# Designing a minibinder against benzoylsuccinyl-CoA thiolase

How do you grip a patch of loops where aromatic rings and prolines sit among serines and charged groups? A binder has to cover the greasy parts without leaving the polar ones unsatisfied. That is the problem posed by this site on bacterial benzoylsuccinyl-CoA thiolase.

Here is the target: MSTTPTAPVIEDWFSHDPEPHLIGTRCKQCATYYFPKQTSFCRNPDCFSSDFDEVPLSRTGKVWSYTKHFYQPPEPFITDGEEFEPYTIVGVELEAEKMMVLGQLAADASFEDLKAGIEMELVIEKLYHRDGTDYMIWKWKPTAS

And here is our starting binder, 82 residues and helical: GVKMMLIEIFKKLNEIRSILEKPEKLSKKDKMRVIELSEEVMDLIFEVKRKLSPDDKELQKLYQKAKKIMQELDELNKKRQQ

Backbone model:
Amino acid sequence: MSTTPTAPVIEDWFSHDPEPHLIGTRCKQCATYYFPKQTSFCRNPDCFSSDFDEVPLSRTGKVWSYTKHFYQPPEPFITDGEEFEPYTIVGVELEAEKMMVLGQLAADASFEDLKAGIEMELVIEKLYHRDGTDYMIWKWKPTAS
Amino acid sequence: GVKMMLIEIFKKLNEIRSILEKPEKLSKKDKMRVIELSEEVMDLIFEVKRKLSPDDKELQKLYQKAKKIMQELDELNKKRQQ
């Protein structure tokens, strides 16, 4: 029995099935990956294809950068009705995709444990609660070693 | 508001169509302009989707029309690439 309904803060950017992952696209012509999804006019003008596959992105990667934010983020990433707390943004490099993906540090992880190169895994967690619904977003969590 | 963002979307989509309908090969400058416009359209689409009321049937129709035009432009580009 579900106790609290959930919804994503942003539709179609991530999924739980079969495991938490981001949903990106890959140009069929030049194999460049994109997140958020791009489906038109590949950003390389020497390619310029509008032929893309939707693909699940790698669930793990390595920390490239991180920073702590002391100001409330813009929508849709704002908390509703809750006291604002500082949060950490982590840039994680996905090896296969050759791209960096930003996300918040998972709630149970500590800023002090971050350093460049540690392995992170994608998780989906509550960002805020509104009108009886938990609104979920992707975050990065250090993998257990 | 949302209606003004939709007007901007249509203006940008019309410019993309104008470029893609040129009979000659597109220059690198033309392609870069299309990419820039497409990115701006996607940013506006994101904001419209977030702010558009599901109950506003007129604006919902305009939003769906914009999405359909985007699909048409993708098909036009695919034909030019062949």
């Amino acid at each position: 029995m579900s106790t609290t309904p959930t919804a994503p803060v942003i539709e179609d950017w991530f999924s739980h099935d079969p495991e938490p992952h981001l949903i990106g696209t890959r140009c069929k012509q030049c194999a460049t990956y994109y997140f958020p999804k791009q489906t038109s006019f590949c950003r390389n003008p020497d390619c310029f294809s509008s032929d893309f596959d939707e693909v699940p992105l790698s669930r793990t990667g390595k920390v490239w950068s991180y920073t702590k934010h002391f100001y409330q983020p813009p929508e849709p990433f704002i908390t509703d009705g809750e006291e604002f707390e500082p949060y950490t943004i982590v840039g994680v490099e996905l090896e296969a995709e050759k791209m960096m993906v930003l996300g918040q540090l998972a709630a149970d992880a500590s800023f002090e444990d971050l350093k460049a190169g540690i392995e992170m895994e994608l998780v989906i967690e509550k960002l805020y609660h509104r009108d009886g619904t938990d609104y979920m977003i992707w975050k990065w969590k250090p993998t257990a070693s | 508001g949302v209606k003004m963002m939709l007007i901007e979307i249509f203006k940008k989509l019309n410019e993309i169509r104008s470029i893609l309908e040129k009979p000659e090969k597109l220059s690198k400058k033309d392609k870069m302009r299309v990419i820039e416009l497409s990115e701006e359209v996607m940013d506006l689409i994101f904001e419209v989707k977030r702010k558009l009321s599901p109950d506003d049937k007129e604006l919902q129709k305009l939003y769906q029309k914009a999405k359909k035009i985007m699909q048409e432009l993708d098909e036009l580009n695919k034909k030019r690439q062949q």

Every structure and outcome we discuss is computed, with effects inferred by comparing modelled interfaces, and none is measured. Each candidate is built on the best design so far, which we call the reference. Substitutions are always in the binder.

## D74V

We begin on helix 3, where D74 hydrogen-bonds to target S40 and rests against target S50. D74V is predicted to strengthen binding, and it becomes the reference. The valine lies against S40; elsewhere, binder L20 reaches target F48 while binder I16 loosens from target F41. Perhaps a compact nonpolar group lets the helices settle better.

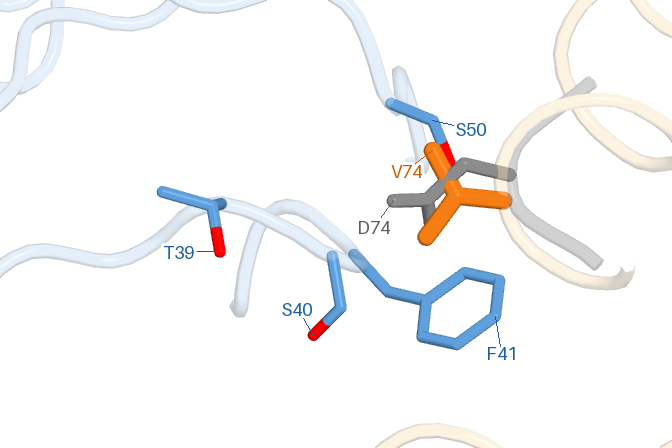
D74V beside target S40, F41 and S50, with the old side chain gray, the new one orange and target residues blue. Each close-up shows one of several predicted models, with close polar atoms joined by dashes; the text goes by what most predictions agree on, which may be fewer bonds.

## N77Q/Q81M

Further along, N77 touches target F41 and F48 and hydrogen-bonds to S50 and the F48 backbone, which binder Q81 also bonds. N77Q/Q81M is predicted to render the binder far less potent at binding. The model cannot place it reliably. Glutamine probably overshoots, and methionine lacks an amide, but we cannot separate the two effects.

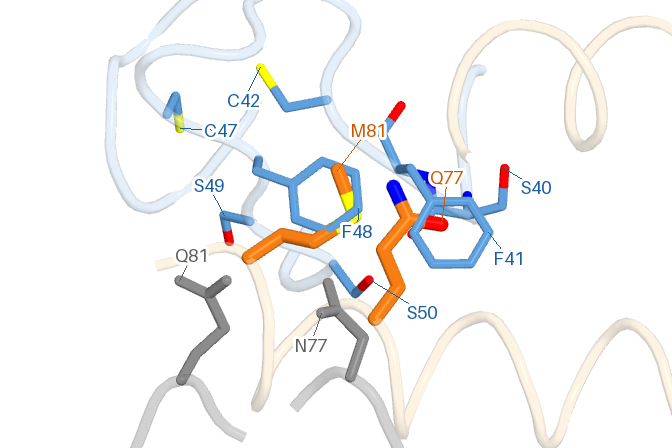
N77Q/Q81M overlaid on the reference pose, near target F41, F48 and S50.

## I35K

On helix 2, I35 nestles among target R43, P45 and F48. Taken alone, I35K is expected to bind much less tightly than the reference. No dependable binding mode emerges. Lysine likely fits this nonpolar niche poorly, and it brings positive charge toward R43.

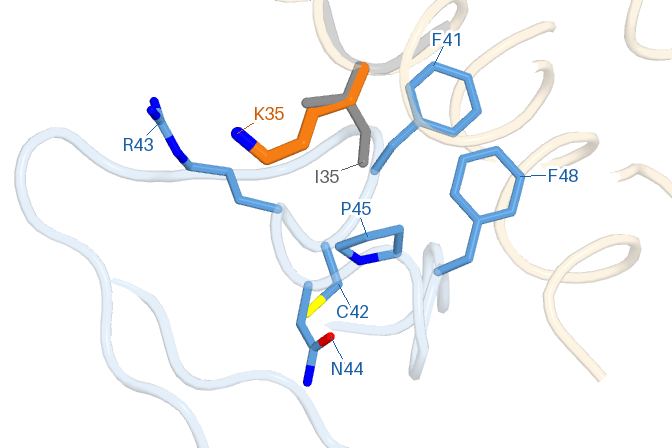
I35K overlaid on the reference pose, among target R43, P45 and F48.

## V74E

Back at position 74, valine touches target S40. The binder with V74E roughly matches the reference in predicted binding, so valine stays. Glutamate keeps the contact and adds a hydrogen bond to S40. Since an acid is tolerated, aspartate's drawback may be its geometry more than its charge.

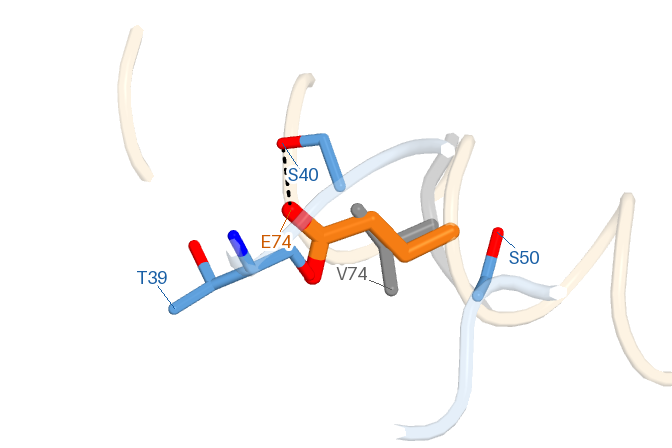
V74E next to target T39, S40 and S50.

## K31L/R50N

Both residues sit on helix 2: K31 leans on target F48, and R50 forms a salt bridge with target E75. K31L/R50N sharply weakens predicted binding. The complex becomes uncertain. Both replacements are shorter and uncharged, and either could be responsible.

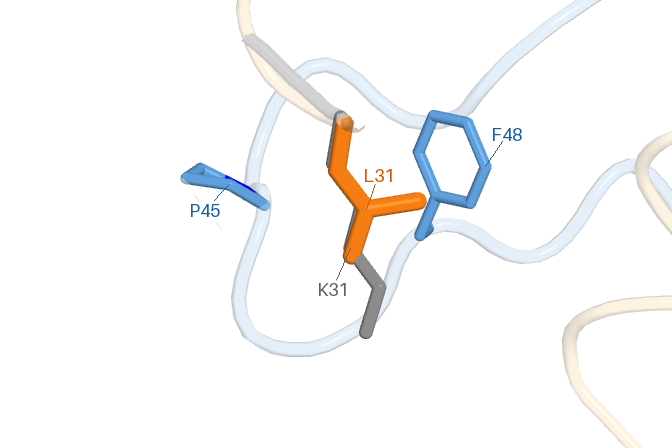
K31L overlaid on the reference pose, by target P45 and F48.

## K31F/V34M

Now K31, on target F48, changes together with its helix neighbor V34, which touches target F41 and F48. K31F/V34M is expected to make the binder much less potent. There is no trustworthy pose to inspect, though the added bulk may crowd the target's rings.

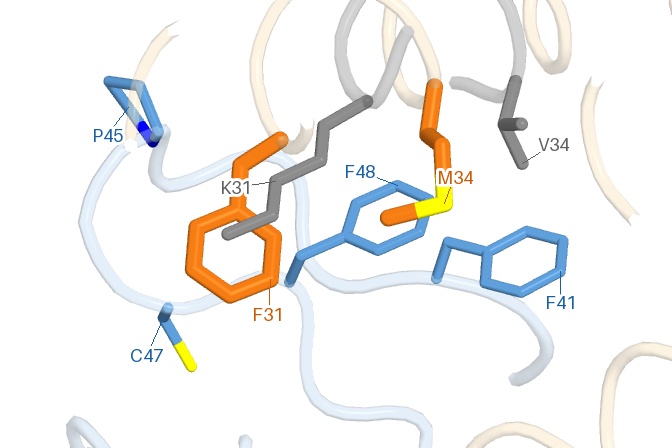
K31F/V34M near target F41, P45 and F48.

## K78E

On helix 3, K78 lies against target S50. By itself, K78E is computed to bind far less tightly than the reference. The glutamate ends up close to target D51, so repulsion between like charges is the probable cause.

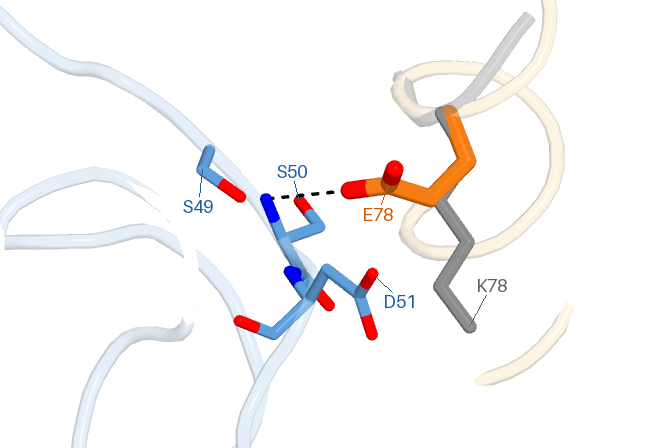
K78E facing target S49, S50 and D51.

## I35F/M70N

Here I35, among target R43, P45 and F48, changes with M70, which only grazes target S40 and F41. The binder with I35F/M70N is predicted to underperform the reference badly. Its placement is unresolved. The ring may be too large for the niche, although M70N could also contribute.

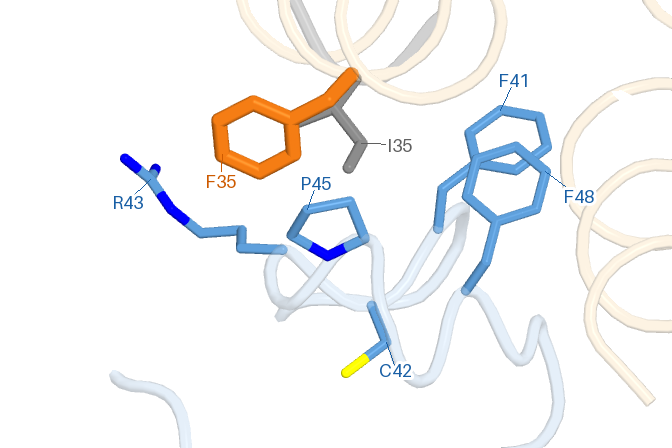
I35F overlaid on the reference pose, among target R43, P45 and F48.

## K31R/R50Y

We return to K31, against target F48, and R50, paired with target E75. K31R/R50Y strengthens modelled binding, and we carry both substitutions forward alongside D74V.

Arginine keeps the F48 contact and hydrogen-bonds to the backbone of target P45. Tyrosine gives up the salt bridge and lies against target P76, while binder L26, in a loop, joins in at F48. Guanidinium is a good donor to backbone carbonyls, and aromatic rings pair well with proline, so either substitution could supply the gain.

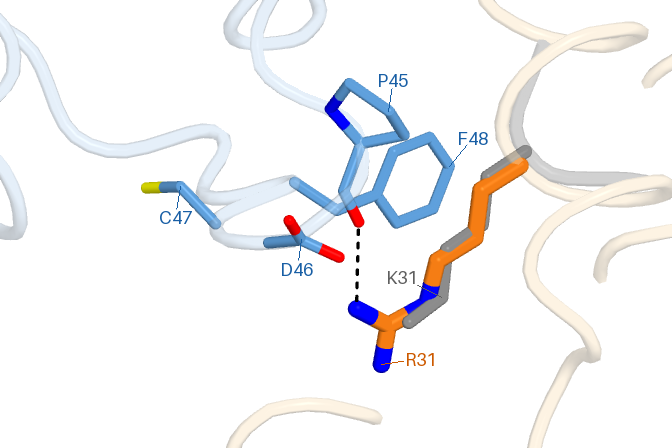
K31R beside target P45, D46 and F48.

## K28R/N77I

K28, on helix 2, touches target P45 and salt-bridges to D46; N77 bonds to target S50 and the F48 backbone. K28R/N77I is predicted to leave the binder far less potent. We get no reliable complex. Arginine preserves the charge, whereas isoleucine cannot make asparagine's hydrogen bonds, so N77I is the likelier culprit, though it is not tested alone.

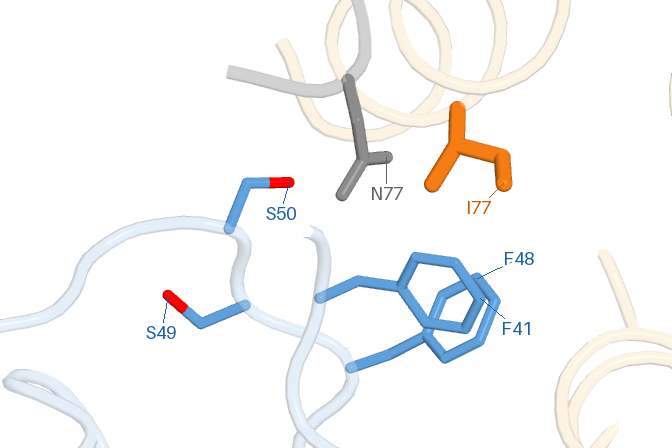
N77I near target F41, F48 and S50.

## K28P/E39Y

Helix 2 carries salt bridges from K28 to target D46 and from E39 to target R43. The K28P/E39Y variant is expected to bind much less tightly than the reference. The binder shifts, proline makes no lasting contact, and tyrosine merely rests on R43. Losing both charge pairs is a plausible explanation, and proline may also disturb the helix.

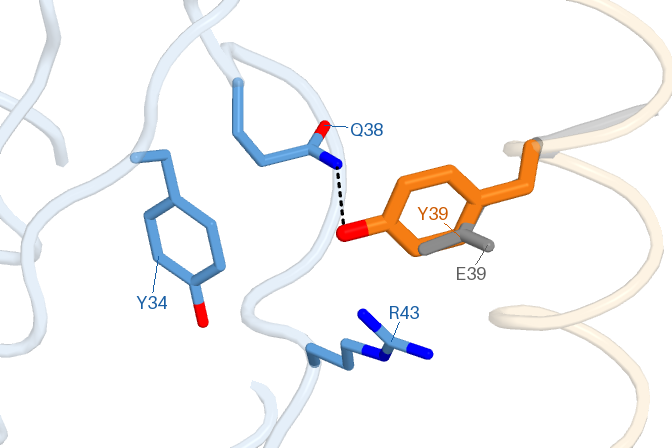
E39Y near target Y34, Q38 and R43.

## L26F/V74F

The loop residue L26 touches target F48, and V74 touches target S40. The binder with L26F/V74F about matches the reference in the prediction, and we keep neither substitution. Notice that it is modelled in a different pose: F26 has no consistent partner, and F74 meets target T67. So this tie does not show that the original site accepts larger rings.

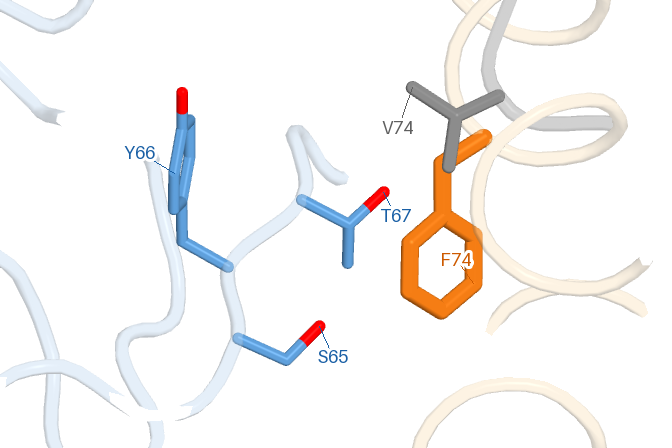
V74F by target S65, Y66 and T67, with the old binder overlaid on the new pose.

## I35V/E39I

I35 sits among target R43, P45 and F48, and E39, a turn away, pairs with R43. I35V/E39I greatly weakens predicted binding. The binder moves, with V35 meeting target H69 and I39 just brushing T67 and L102. Binder L20 and L26 leave target F48, and K28 leaves P45. A smaller side chain and a lost salt bridge may together unseat helix 2.

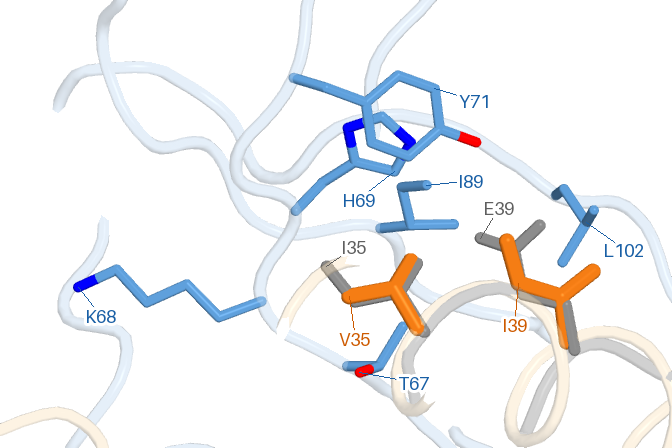
I35V/E39I near target T67, H69 and L102, with the old binder overlaid on the new pose.

## K28E/I35L

K28 pairs with target D46, and both it and I35 touch target P45. K28E/I35L is expected to render the binder far less potent. The model settles on no convincing arrangement. An acid at 28 would presumably repel D46, so we cannot tell whether leucine alone would be tolerated.

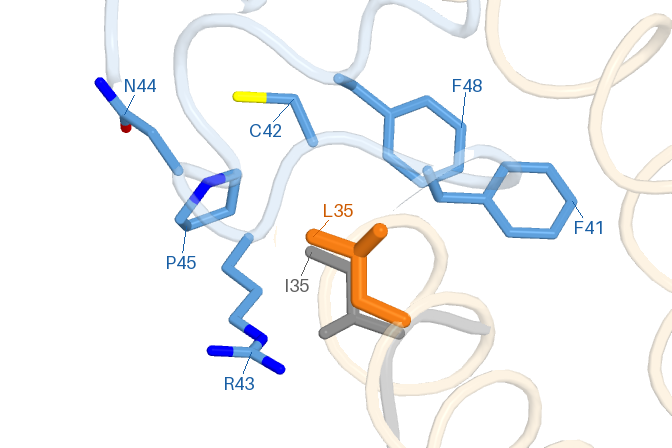
I35L overlaid on the reference pose, among target R43, P45 and F48.

## I16T

On helix 1, I16 only skims target F41. Taken alone, I16T is predicted to bind less tightly than the reference, a clear but not drastic loss. Threonine makes no persistent target contact. So marginal a contact explains little; isoleucine may also help hold the binder's helices together.

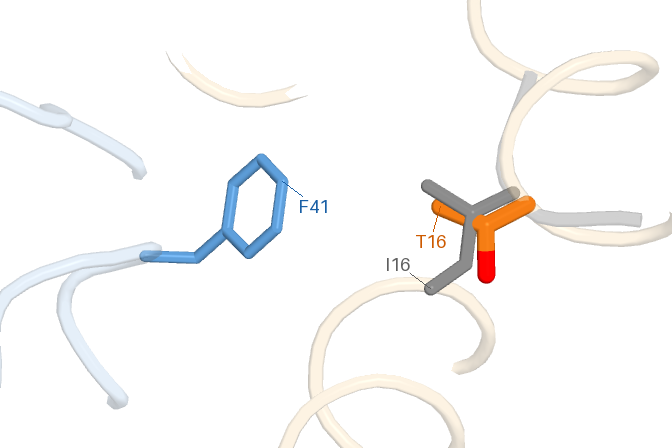
I16T near target F41.

## R31H

R31 lies on target F48 and bonds to the P45 backbone. The binder with R31H is predicted to fall far short of the reference. Its position on the target is uncertain. Histidine is shorter and mostly neutral, and probably cannot reproduce the reach of lysine or arginine.

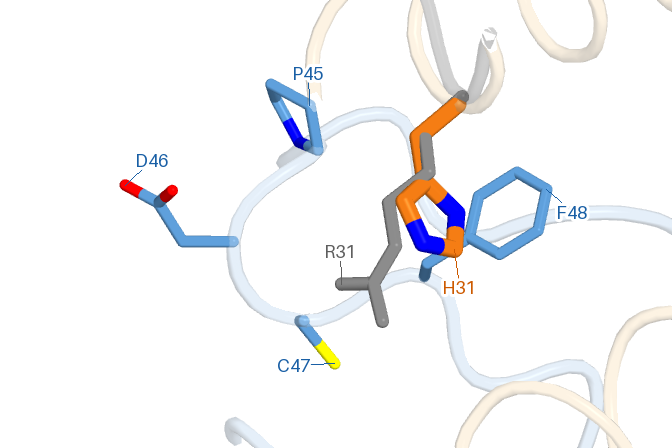
R31H overlaid on the reference pose, by target P45, D46 and F48.

## What this target wants

The best design is K31R/R50Y/D74V, with a confidently modelled interface and predicted binding far better than the start's.

Its sequence is: GVKMMLIEIFKKLNEIRSILEKPEKLSKKDRMRVIELSEEVMDLIFEVKYKLSPDDKELQKLYQKAKKIMQELVELNKKRQQ

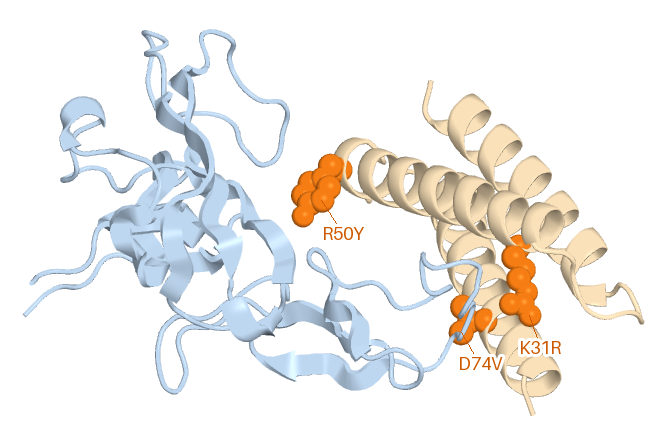
The final complex, with the target pale blue, the binder pale orange and the substituted side chains as orange spheres.

The predictions favor a nonpolar cover for target F41, P45 and F48, built from binder L20, L26, M32, V34 and I35, with S38 alongside. Keep isoleucine at 35, and at 16 just behind the interface. To one side, binder F46 meets target I10, W13 and P76, and Y50 adds another ring against P76.

Around that core, they favor well-placed polar groups: a long, basic side chain at binder position 31, and the amides of N77 and Q81 bonding to the target's F48 backbone. Charges should be complementary, with binder K28 facing target D46, E39 facing R43, and K78 facing D51. Position 74 is more forgiving, taking valine or glutamate.

The clearest things to avoid are lysine at 35, histidine at 31, an acid at 78 and threonine at 16. Added bulk around the target's phenylalanines and the loss of those amides or salt bridges also look unfavorable, though that evidence comes from paired substitutions.